# Designing a helical minibinder against a bacterial rhodanese domain

The chosen site on this bacterial rhodanese domain-containing protein posed a problem of mixed chemistry. Nonpolar side chains lay beside charged groups and a serine- and glycine-rich loop, so a binder had to cover hydrophobic surface without stranding polar atoms. All structures and binding effects described here were predicted by computation, and none was measured.

Target sequence: MIGGMKAWHAAGFSTERIGQMSVHELNERKSSLQVLDVRSPGEWKKGHVPGARHVYVPELGKRIGELDRNKQTAVYCGSGYRASIATSILKPQGFKELWNIPGSWEAWKKAKLPVEGADSE

Starting binder, 88 residues: DYDYDKEEIKEIIKYLEEKKIIKNNPLVKQVIKLLKQLIKKKKFNEEVYDVLIALFALVILWENGIITKEAASENLDKFIEFLKKFLN

The predicted pose of the binder on its target:
């Protein structure tokens, strides 16, 4: 992921900052976090972070009520841009501890971290 | 692997171009223009696809009053910055 993600965070989406959490830290903490995968249903079915919740980002506005606003929430997508949309929605809705995952799913795959849900012949 | 469904991509772009709010927004127009250039030059990868679907989601959320104009503009600027760099 090139400089766009840094610029995204520097733009300040609220008075509270979006945290940055590496895929390695996410892997260590995922069981204690609300992990949100905002990718397409097809991408989800090809594999996702173990224990993640799936909310396709165009549907997030209707499904915010399914999420716990008081939990630390890590948001990821393919490479970061869909996650940026998601955090832009979640932050004003009272999600106080949001984490971006630099490189998102691409970084997770590159690091060869555990995958759930991947089932192919 | 960047073997994305070309017809799906074309349909998403057509959908975006038909939306009145987005049709008249210069930032959205610029993102669509850059995406079309990247498709024509066959420089479409996972990051460009991420931006395309992010724009698609942004339009839906904006039309439904879910994302604010300010948040939408901030995201569009990031899309443009990335796409311009990638095109070069």
């Amino acid at each position: 992921m090139i400089g766009g993600m840094k610029a995204w965070h520097a733009a300040g989406f609220s008075t509270e900052r979006i945290g940055q959490m590496s895929v390695h830290e996410l892997n260590e903490r995922k069981s204690s976090l609300q992990v949100l995968d905002v990718r397409s249903p097809g991408e989800w079915k090809k594999g996702h972070v173990p224990g993640a919740r799936h909310v396709y980002v165009p549907e997030l506005g209707k499904r915010i009520g399914e999420l716990d606003r008081n939990k630390q929430t890590a948001v990821y997508c393919g490479s970061g841009y869909r996650a940026s949309i998601a955090t832009s929605i979640l932050k004003p809705q009272g999600f106080k501890e949001l984490w971006n995952i630099p490189g998102s799913w691409e970084a997770w795959k590159k690091a060869k971290l555990p995958v759930e849900g991947a089932d192919s012949e | 692997d960047y073997d994305y469904d070309k017809e799906e991509i074309k349909e998403i772009i057509k959908y975006l171009e038909e939306k009145k709010i987005i049709k008249n927004n210069p930032l959205v127009k610029q993102v669509i223009k850059l995406l079309k250039q990247l498709i024509k030059k066959k420089k479409f990868n996972e990051e460009v696809y991420d931006v395309l679907i992010a724009l698609f989601a942004l339009v839906i959320l904006w039309e439904n009053g879910i994302i604010t104009k300010e948040a939408a503009s901030e995201n569009l600027d990031k899309f443009i910055e990335f796409l311009k760099k990638f095109l070069n």

In the starting model, binder helix 4 placed D50 in a salt bridge with target R82, while its V51, A54, L58 and L61 lay along target Y81, R82, I85 and I89. From helix 5, N75 hydrogen-bonded to target S84 and S88, and F82 rested on target Y81. Each candidate was built from, and compared with, the best design so far, called the working design.

## Helices 4 and 5

The first candidate changed E to I at position 81, and its predicted association with the target was much weaker. Binder E81, in helix 5, had made no steady target contact, yet the mutant could not be placed with confidence. The contacts did not explain this, and the starting design was retained.

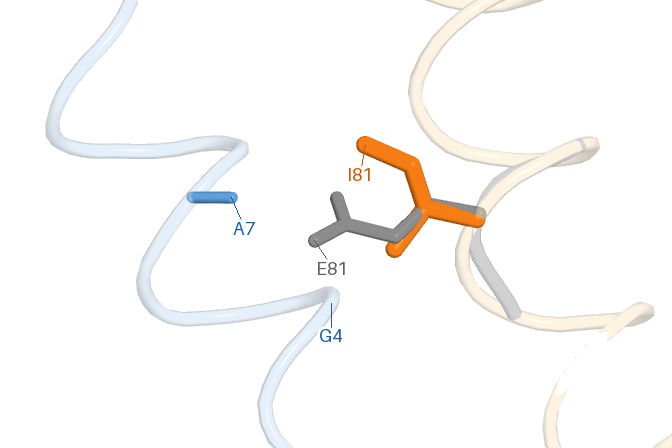
E to I at binder position 81, overlaid on the earlier pose near target G4 and A7, with the old side chain gray, the new one orange and target residues blue. Dashes in these pictures mark polar contacts in a single prediction; only those that persist from model to model count as bonds in the text.

With Y to E at position 49, predicted binding fell sharply. This helix 4 tyrosine also lacked a steady target contact, and again no reliable pose emerged. The ring may have supported the binder's own structure. The mutation was discarded.

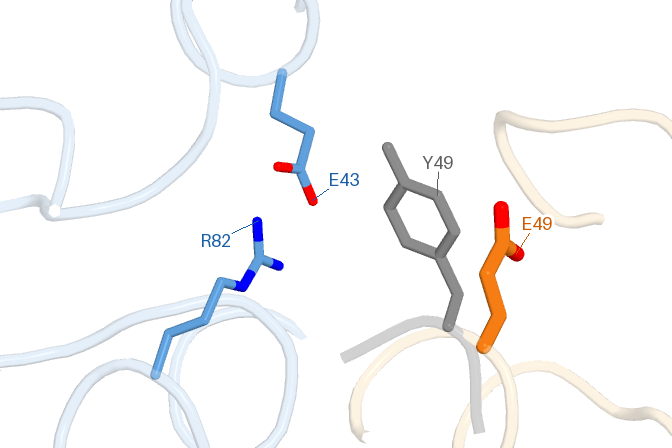
Y to E at binder position 49, with target E43 and R82.

The next candidate combined D to P at position 50, F to Y at 56, F to Y at 79 and K to R at 85. I read the prediction as a loss for binding. In a different pose, P50 lay against target M1, G4 and Y81, and the salt bridge was gone. Binder Y56 newly reached target V57 and P58, and Y79 reached target A7, while position 85 stayed out of steady contact. Losing the carboxylate was a plausible but unisolated cause, and the set was dropped.

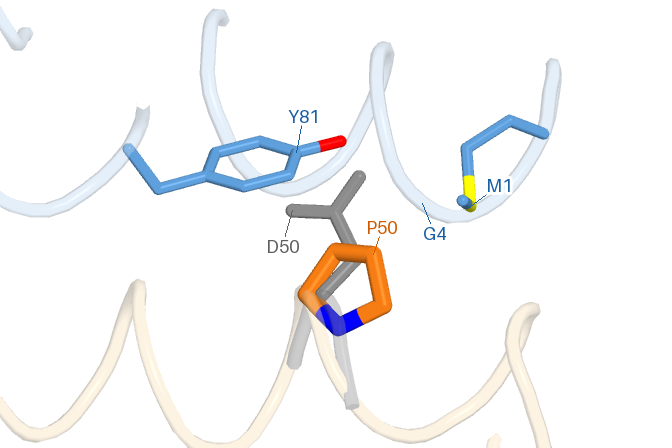
D to P at binder position 50, with the old binder overlaid on the new pose near target M1, G4 and Y81.

Changing L to Q at position 61 was predicted to enhance affinity. Glutamine kept the leucine's contact with target I89, and its amide added a hydrogen bond to the backbone of target P58. The pose shifted, bringing binder F56 onto target P58 and binder I67 onto target S88. Either the bond or the reseating could have helped. This candidate became the working design.

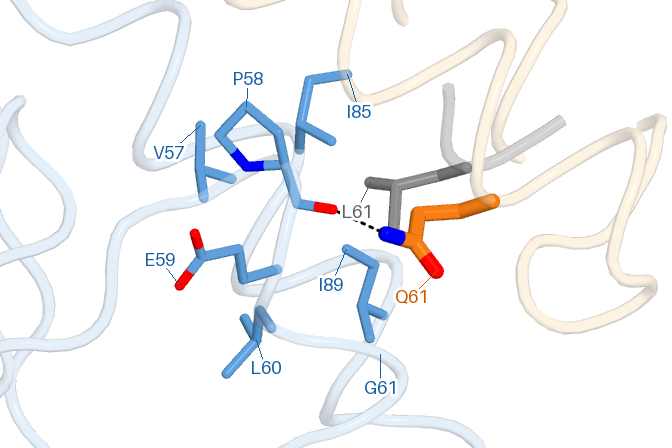
L to Q at binder position 61, with target residues including P58, I85 and I89.

## The central face and its margins

A candidate carrying Y to L at position 2, E to L at 8, A to E at 54 and I to V at 60 came out far behind in predicted affinity. It gave no dependable pose and was set aside. Binder Y2, E8 and I60 had only grazed target E43, Y56 and P58, respectively, whereas A54 had sat against target Y81 and R82. Glutamate may have been too large there, although its effect was not tested alone.

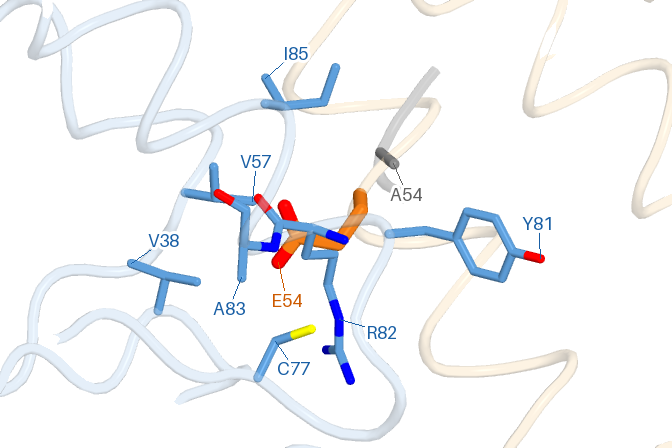
A to E at binder position 54, overlaid on the earlier pose near target Y81, R82 and I85.

Checked in silico, E to Y at position 46 looked like a major downgrade. Binder E46 had been close to the like charge of target E106. Tyrosine removed that pairing, hydrogen-bonded to target E43 and packed against E43, G78 and E106. However, the pose shifted, so that binder D50 lost its bond to the target Y81 backbone and binder I67 left target S88. The local gains apparently did not repay these losses, and E46 stayed.

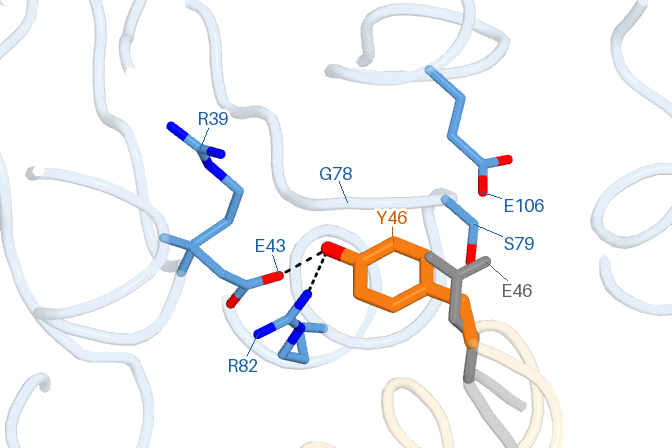
E to Y at binder position 46, with the old binder overlaid on the new pose near target E43, G78 and E106.

With E to D at position 46, A to K at 54, A to G at 57 and Q to R at 61, the modelled association was far weaker. The binder adopted another pose, in which D46 had no steady contact and K54, G57 and R61 merely brushed the target around Y81. Binder A57 had previously packed against target V57 and P58, and Q61 against target I89. Lysine may have repelled target R82, and glycine may have loosened the helix, but neither was isolated. None of the mutations was kept.

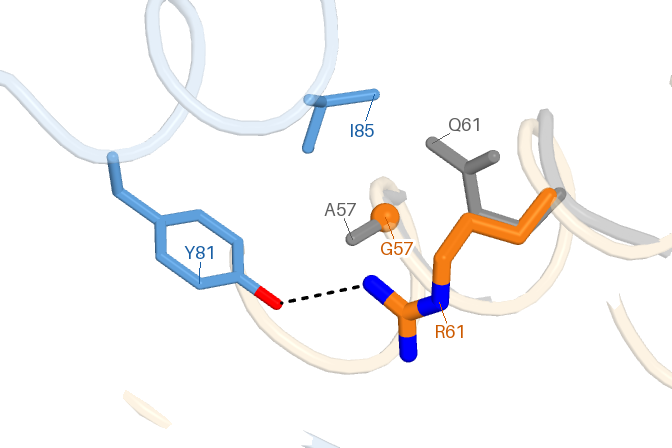
Q to R at binder position 61 and A to G at 57, with the old binder overlaid on the new pose near target Y81 and I85.

Predicted binding also dropped steeply with D to Y at position 50, V to W at 51, I to Y at 53 and A to F at 54. No credible pose remained. In the working design, D50 hydrogen-bonded to the target backbone from S79 through R82 while keeping its salt bridge, and the other mutated residues fitted against target P58, Y81 and R82. The aromatic rings probably crowded this face and could not replace the carboxylate. The candidate was rejected.

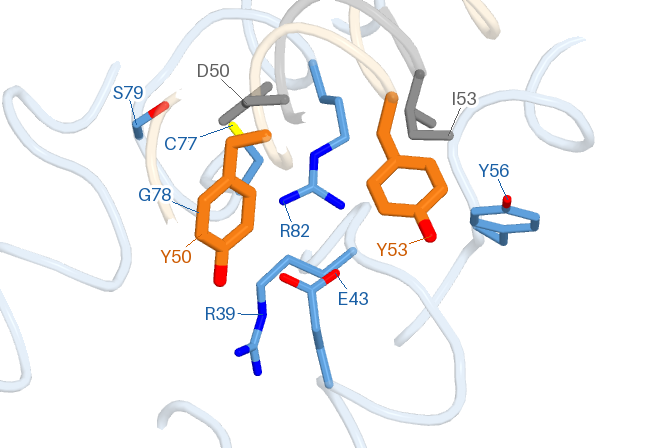
D to Y at binder position 50 and I to Y at 53, overlaid on the earlier pose near target Y56, S79 and R82.

I judged L to F at position 58 a large predicted loss. Leucine had packed against target I85, whereas the phenylalanine variant had no trustworthy placement. Since both residues are hydrophobic, shape or size was the likelier problem. Leucine was retained.

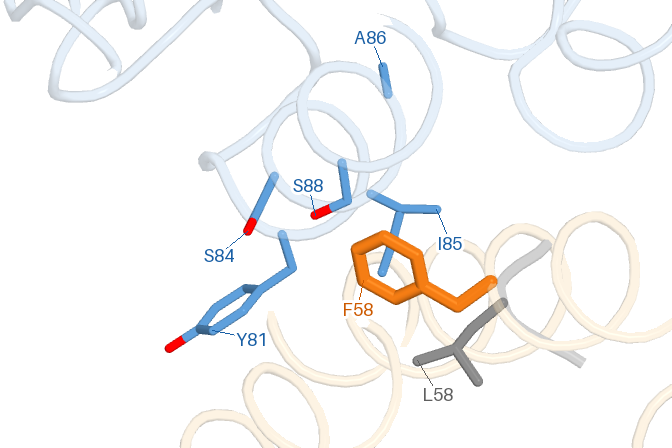
L to F at binder position 58, overlaid on the earlier pose near target Y81, I85 and S88.

Together, E to I at position 46, A to P at 57, L to A at 58 and F to Y at 79 were predicted to reduce affinity greatly. The model could not settle on a pose, and the set was abandoned. Proline could have distorted helix 4 beside target V57 and P58, while alanine offered target I85 less surface. The other mutations removed the acid near target E106 and added a hydroxyl to a ring lying on target Y81 and I85. Their individual effects remained unknown.

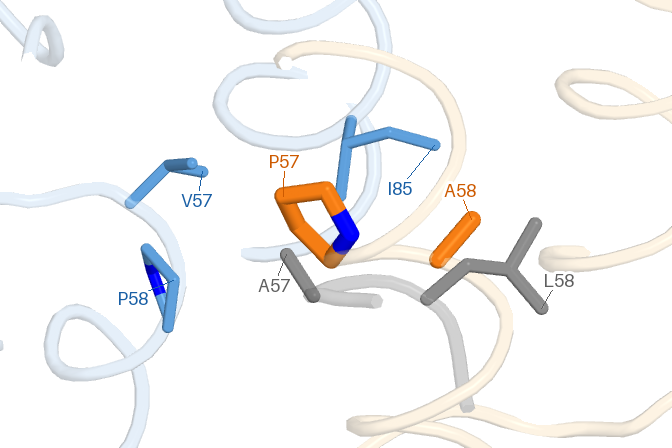
A to P at binder position 57 and L to A at 58, overlaid on the earlier pose near target V57, P58 and I85.

## Helix 1 and the region around target R82

Changing E to P at position 8 left computed affinity far behind that of the working design. The glutamate had only skimmed target Y56, yet its replacement left the pose uncertain. Proline lacks a backbone amide hydrogen and may have disrupted helix 1. It was not adopted.

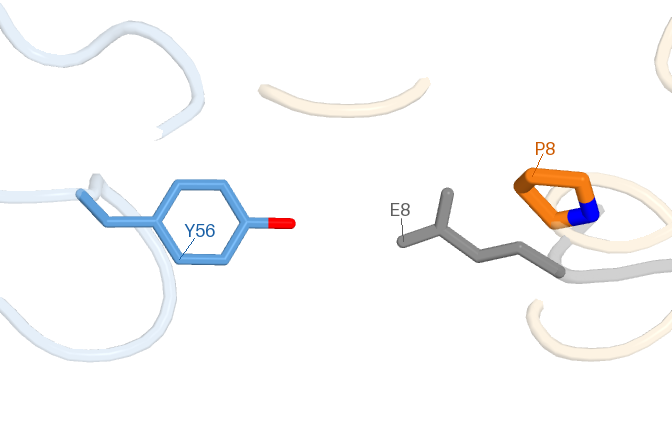
E to P at binder position 8, overlaid on the earlier pose near target Y56.

In the calculation, D to Q at position 50 was a severe downgrade. In place of the loop hydrogen bonds and the salt bridge to target R82, glutamine contacted target G4 and hydrogen-bonded to target Y81 in a different pose. A longer, neutral side chain apparently could not do the aspartate's work, so D50 remained.

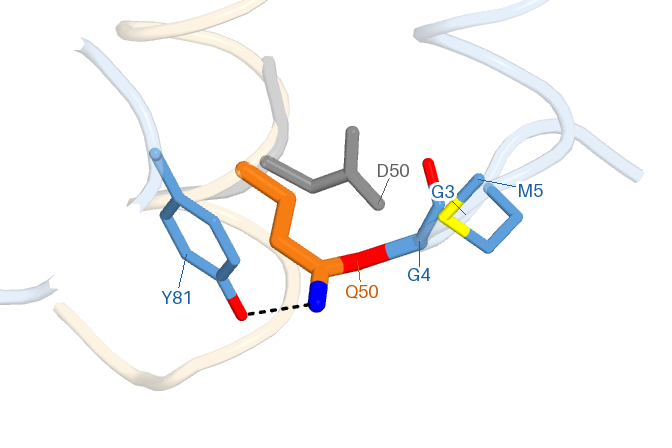
D to Q at binder position 50, with the old binder overlaid on the new pose near target G4 and Y81.

Y to E at position 49, now tested with Q61 present, gave a much weaker predicted association. Tyrosine had lightly touched target R82, but glutamate formed no steady contact and the pose changed. So slight a contact hardly accounted for the result, which again suggested a structural role. Tyrosine was kept.

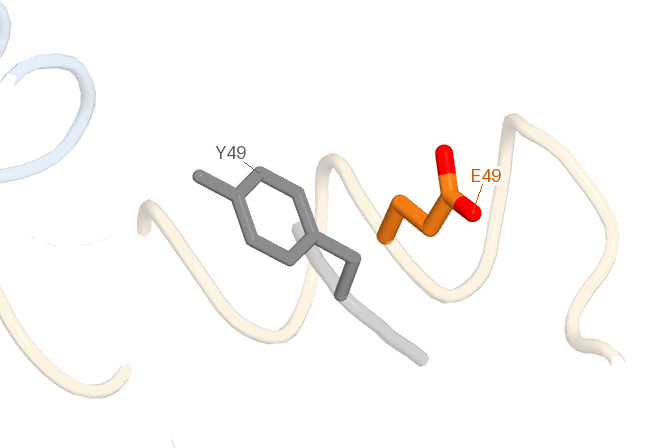
Y to E at binder position 49, with the old binder overlaid on the new pose and no target residue near enough to draw.

## The S88 edge, the target loop and helix 3

With Q to A at position 61, I to M at 67, N to H at 75 and K to R at 78, predicted binding rose. Binder A61 still met target I89 without the glutamine's hydrogen bond, and M67 kept the contact with target S88. H75 gave up asparagine's bond to target S84 but retained the one to S88, packing against S84, I85 and S88. R78 lost the lysine's faint contacts with target Y81 and S84. Elsewhere, binder I53 and I60 gained packing on target Y56 and P58, respectively, while D50 lost its bonds to the S79 and G80 backbone. Broader packing may have outweighed the lost bonds, though no single mutation could be credited. All four entered the working design.

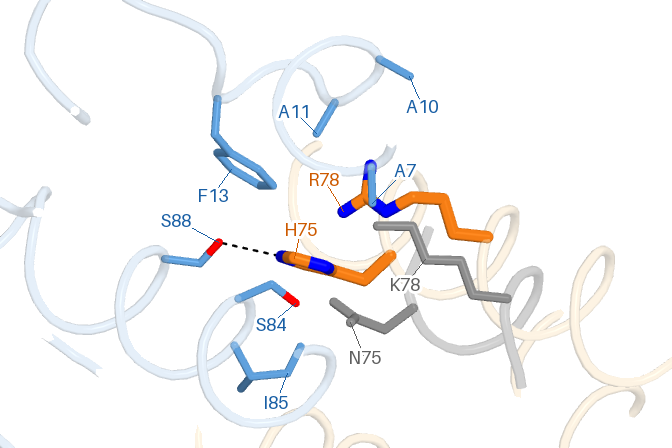
N to H at binder position 75 and K to R at 78, with target residues including S84, I85 and S88.

I took D to L at position 50 to be a heavy loss for predicted binding. Aspartate had still hydrogen-bonded to target S79 and paired with target R82. Leucine, similar in shape but nonpolar, could do neither and yielded no convincing pose. It was discarded.

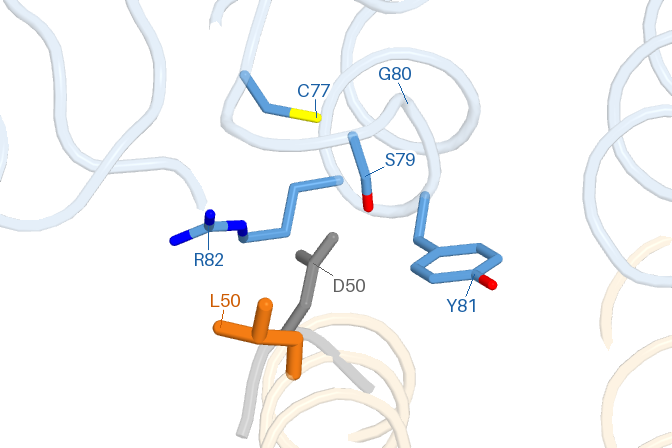
D to L at binder position 50, with target S79, G80, Y81 and R82.

Changing L to I at position 38 was computed to enhance affinity. Neither side chain, in helix 3, made steady target contact. Nevertheless, binder E8 gained a hydrogen bond to target Y56, and D50 recovered its bonds to the S79 and G80 backbone. An indirect adjustment of helix packing was a possible explanation. The mutation was carried forward.

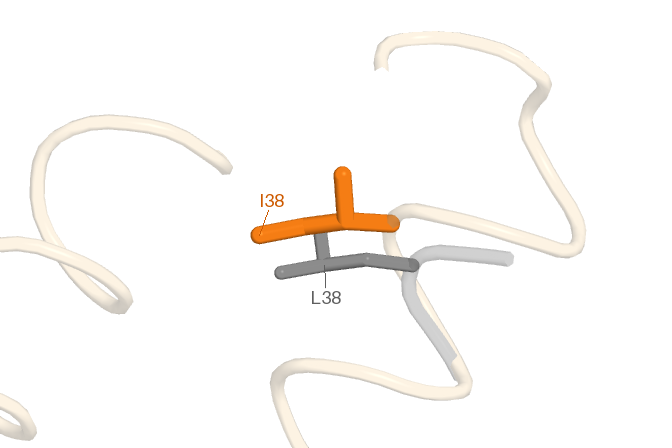
L to I at binder position 38, with no target residue near enough to draw.

## What the target favored

The best design overall carried I38, A61, M67, H75 and R78. It had a confidently modelled interface and was predicted to bind far better than the starting design.

Final sequence: DYDYDKEEIKEIIKYLEEKKIIKNNPLVKQVIKLLKQIIKKKKFNEEVYDVLIALFALVIAWENGIMTKEAASEHLDRFIEFLKKFLN

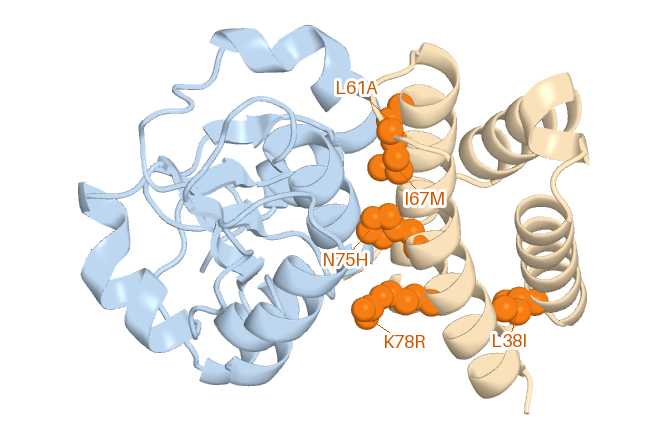
The final complex, with the target pale blue, the binder pale orange and side chains differing from the start as orange spheres.

The predictions most clearly favored aspartate at binder position 50, accepting hydrogen bonds from the target backbone between S79 and R82 and pairing with R82. Around it, they favored compact nonpolar residues on helix 4: V51 and A54 against target Y81, I53 and A57 against target P58, and L58 against target I85. Position 61 accommodated glutamine or alanine beside target I89. On helix 5, the preferred design placed F79 and F82 on target Y81 and offered target S88 a hydrogen-bonding partner at position 75.

The predictions disfavored neutral replacements for D50, phenylalanine at 58 and proline in helix 1. Mutation sets that put bulk or charge at 54, or proline in helix 4, also fared poorly, though blame there was shared. Finally, they favored keeping binder E46 despite its like-charged neighbor, and cautioned against treating Y49 or E81 as free to change merely because they made little or no target contact.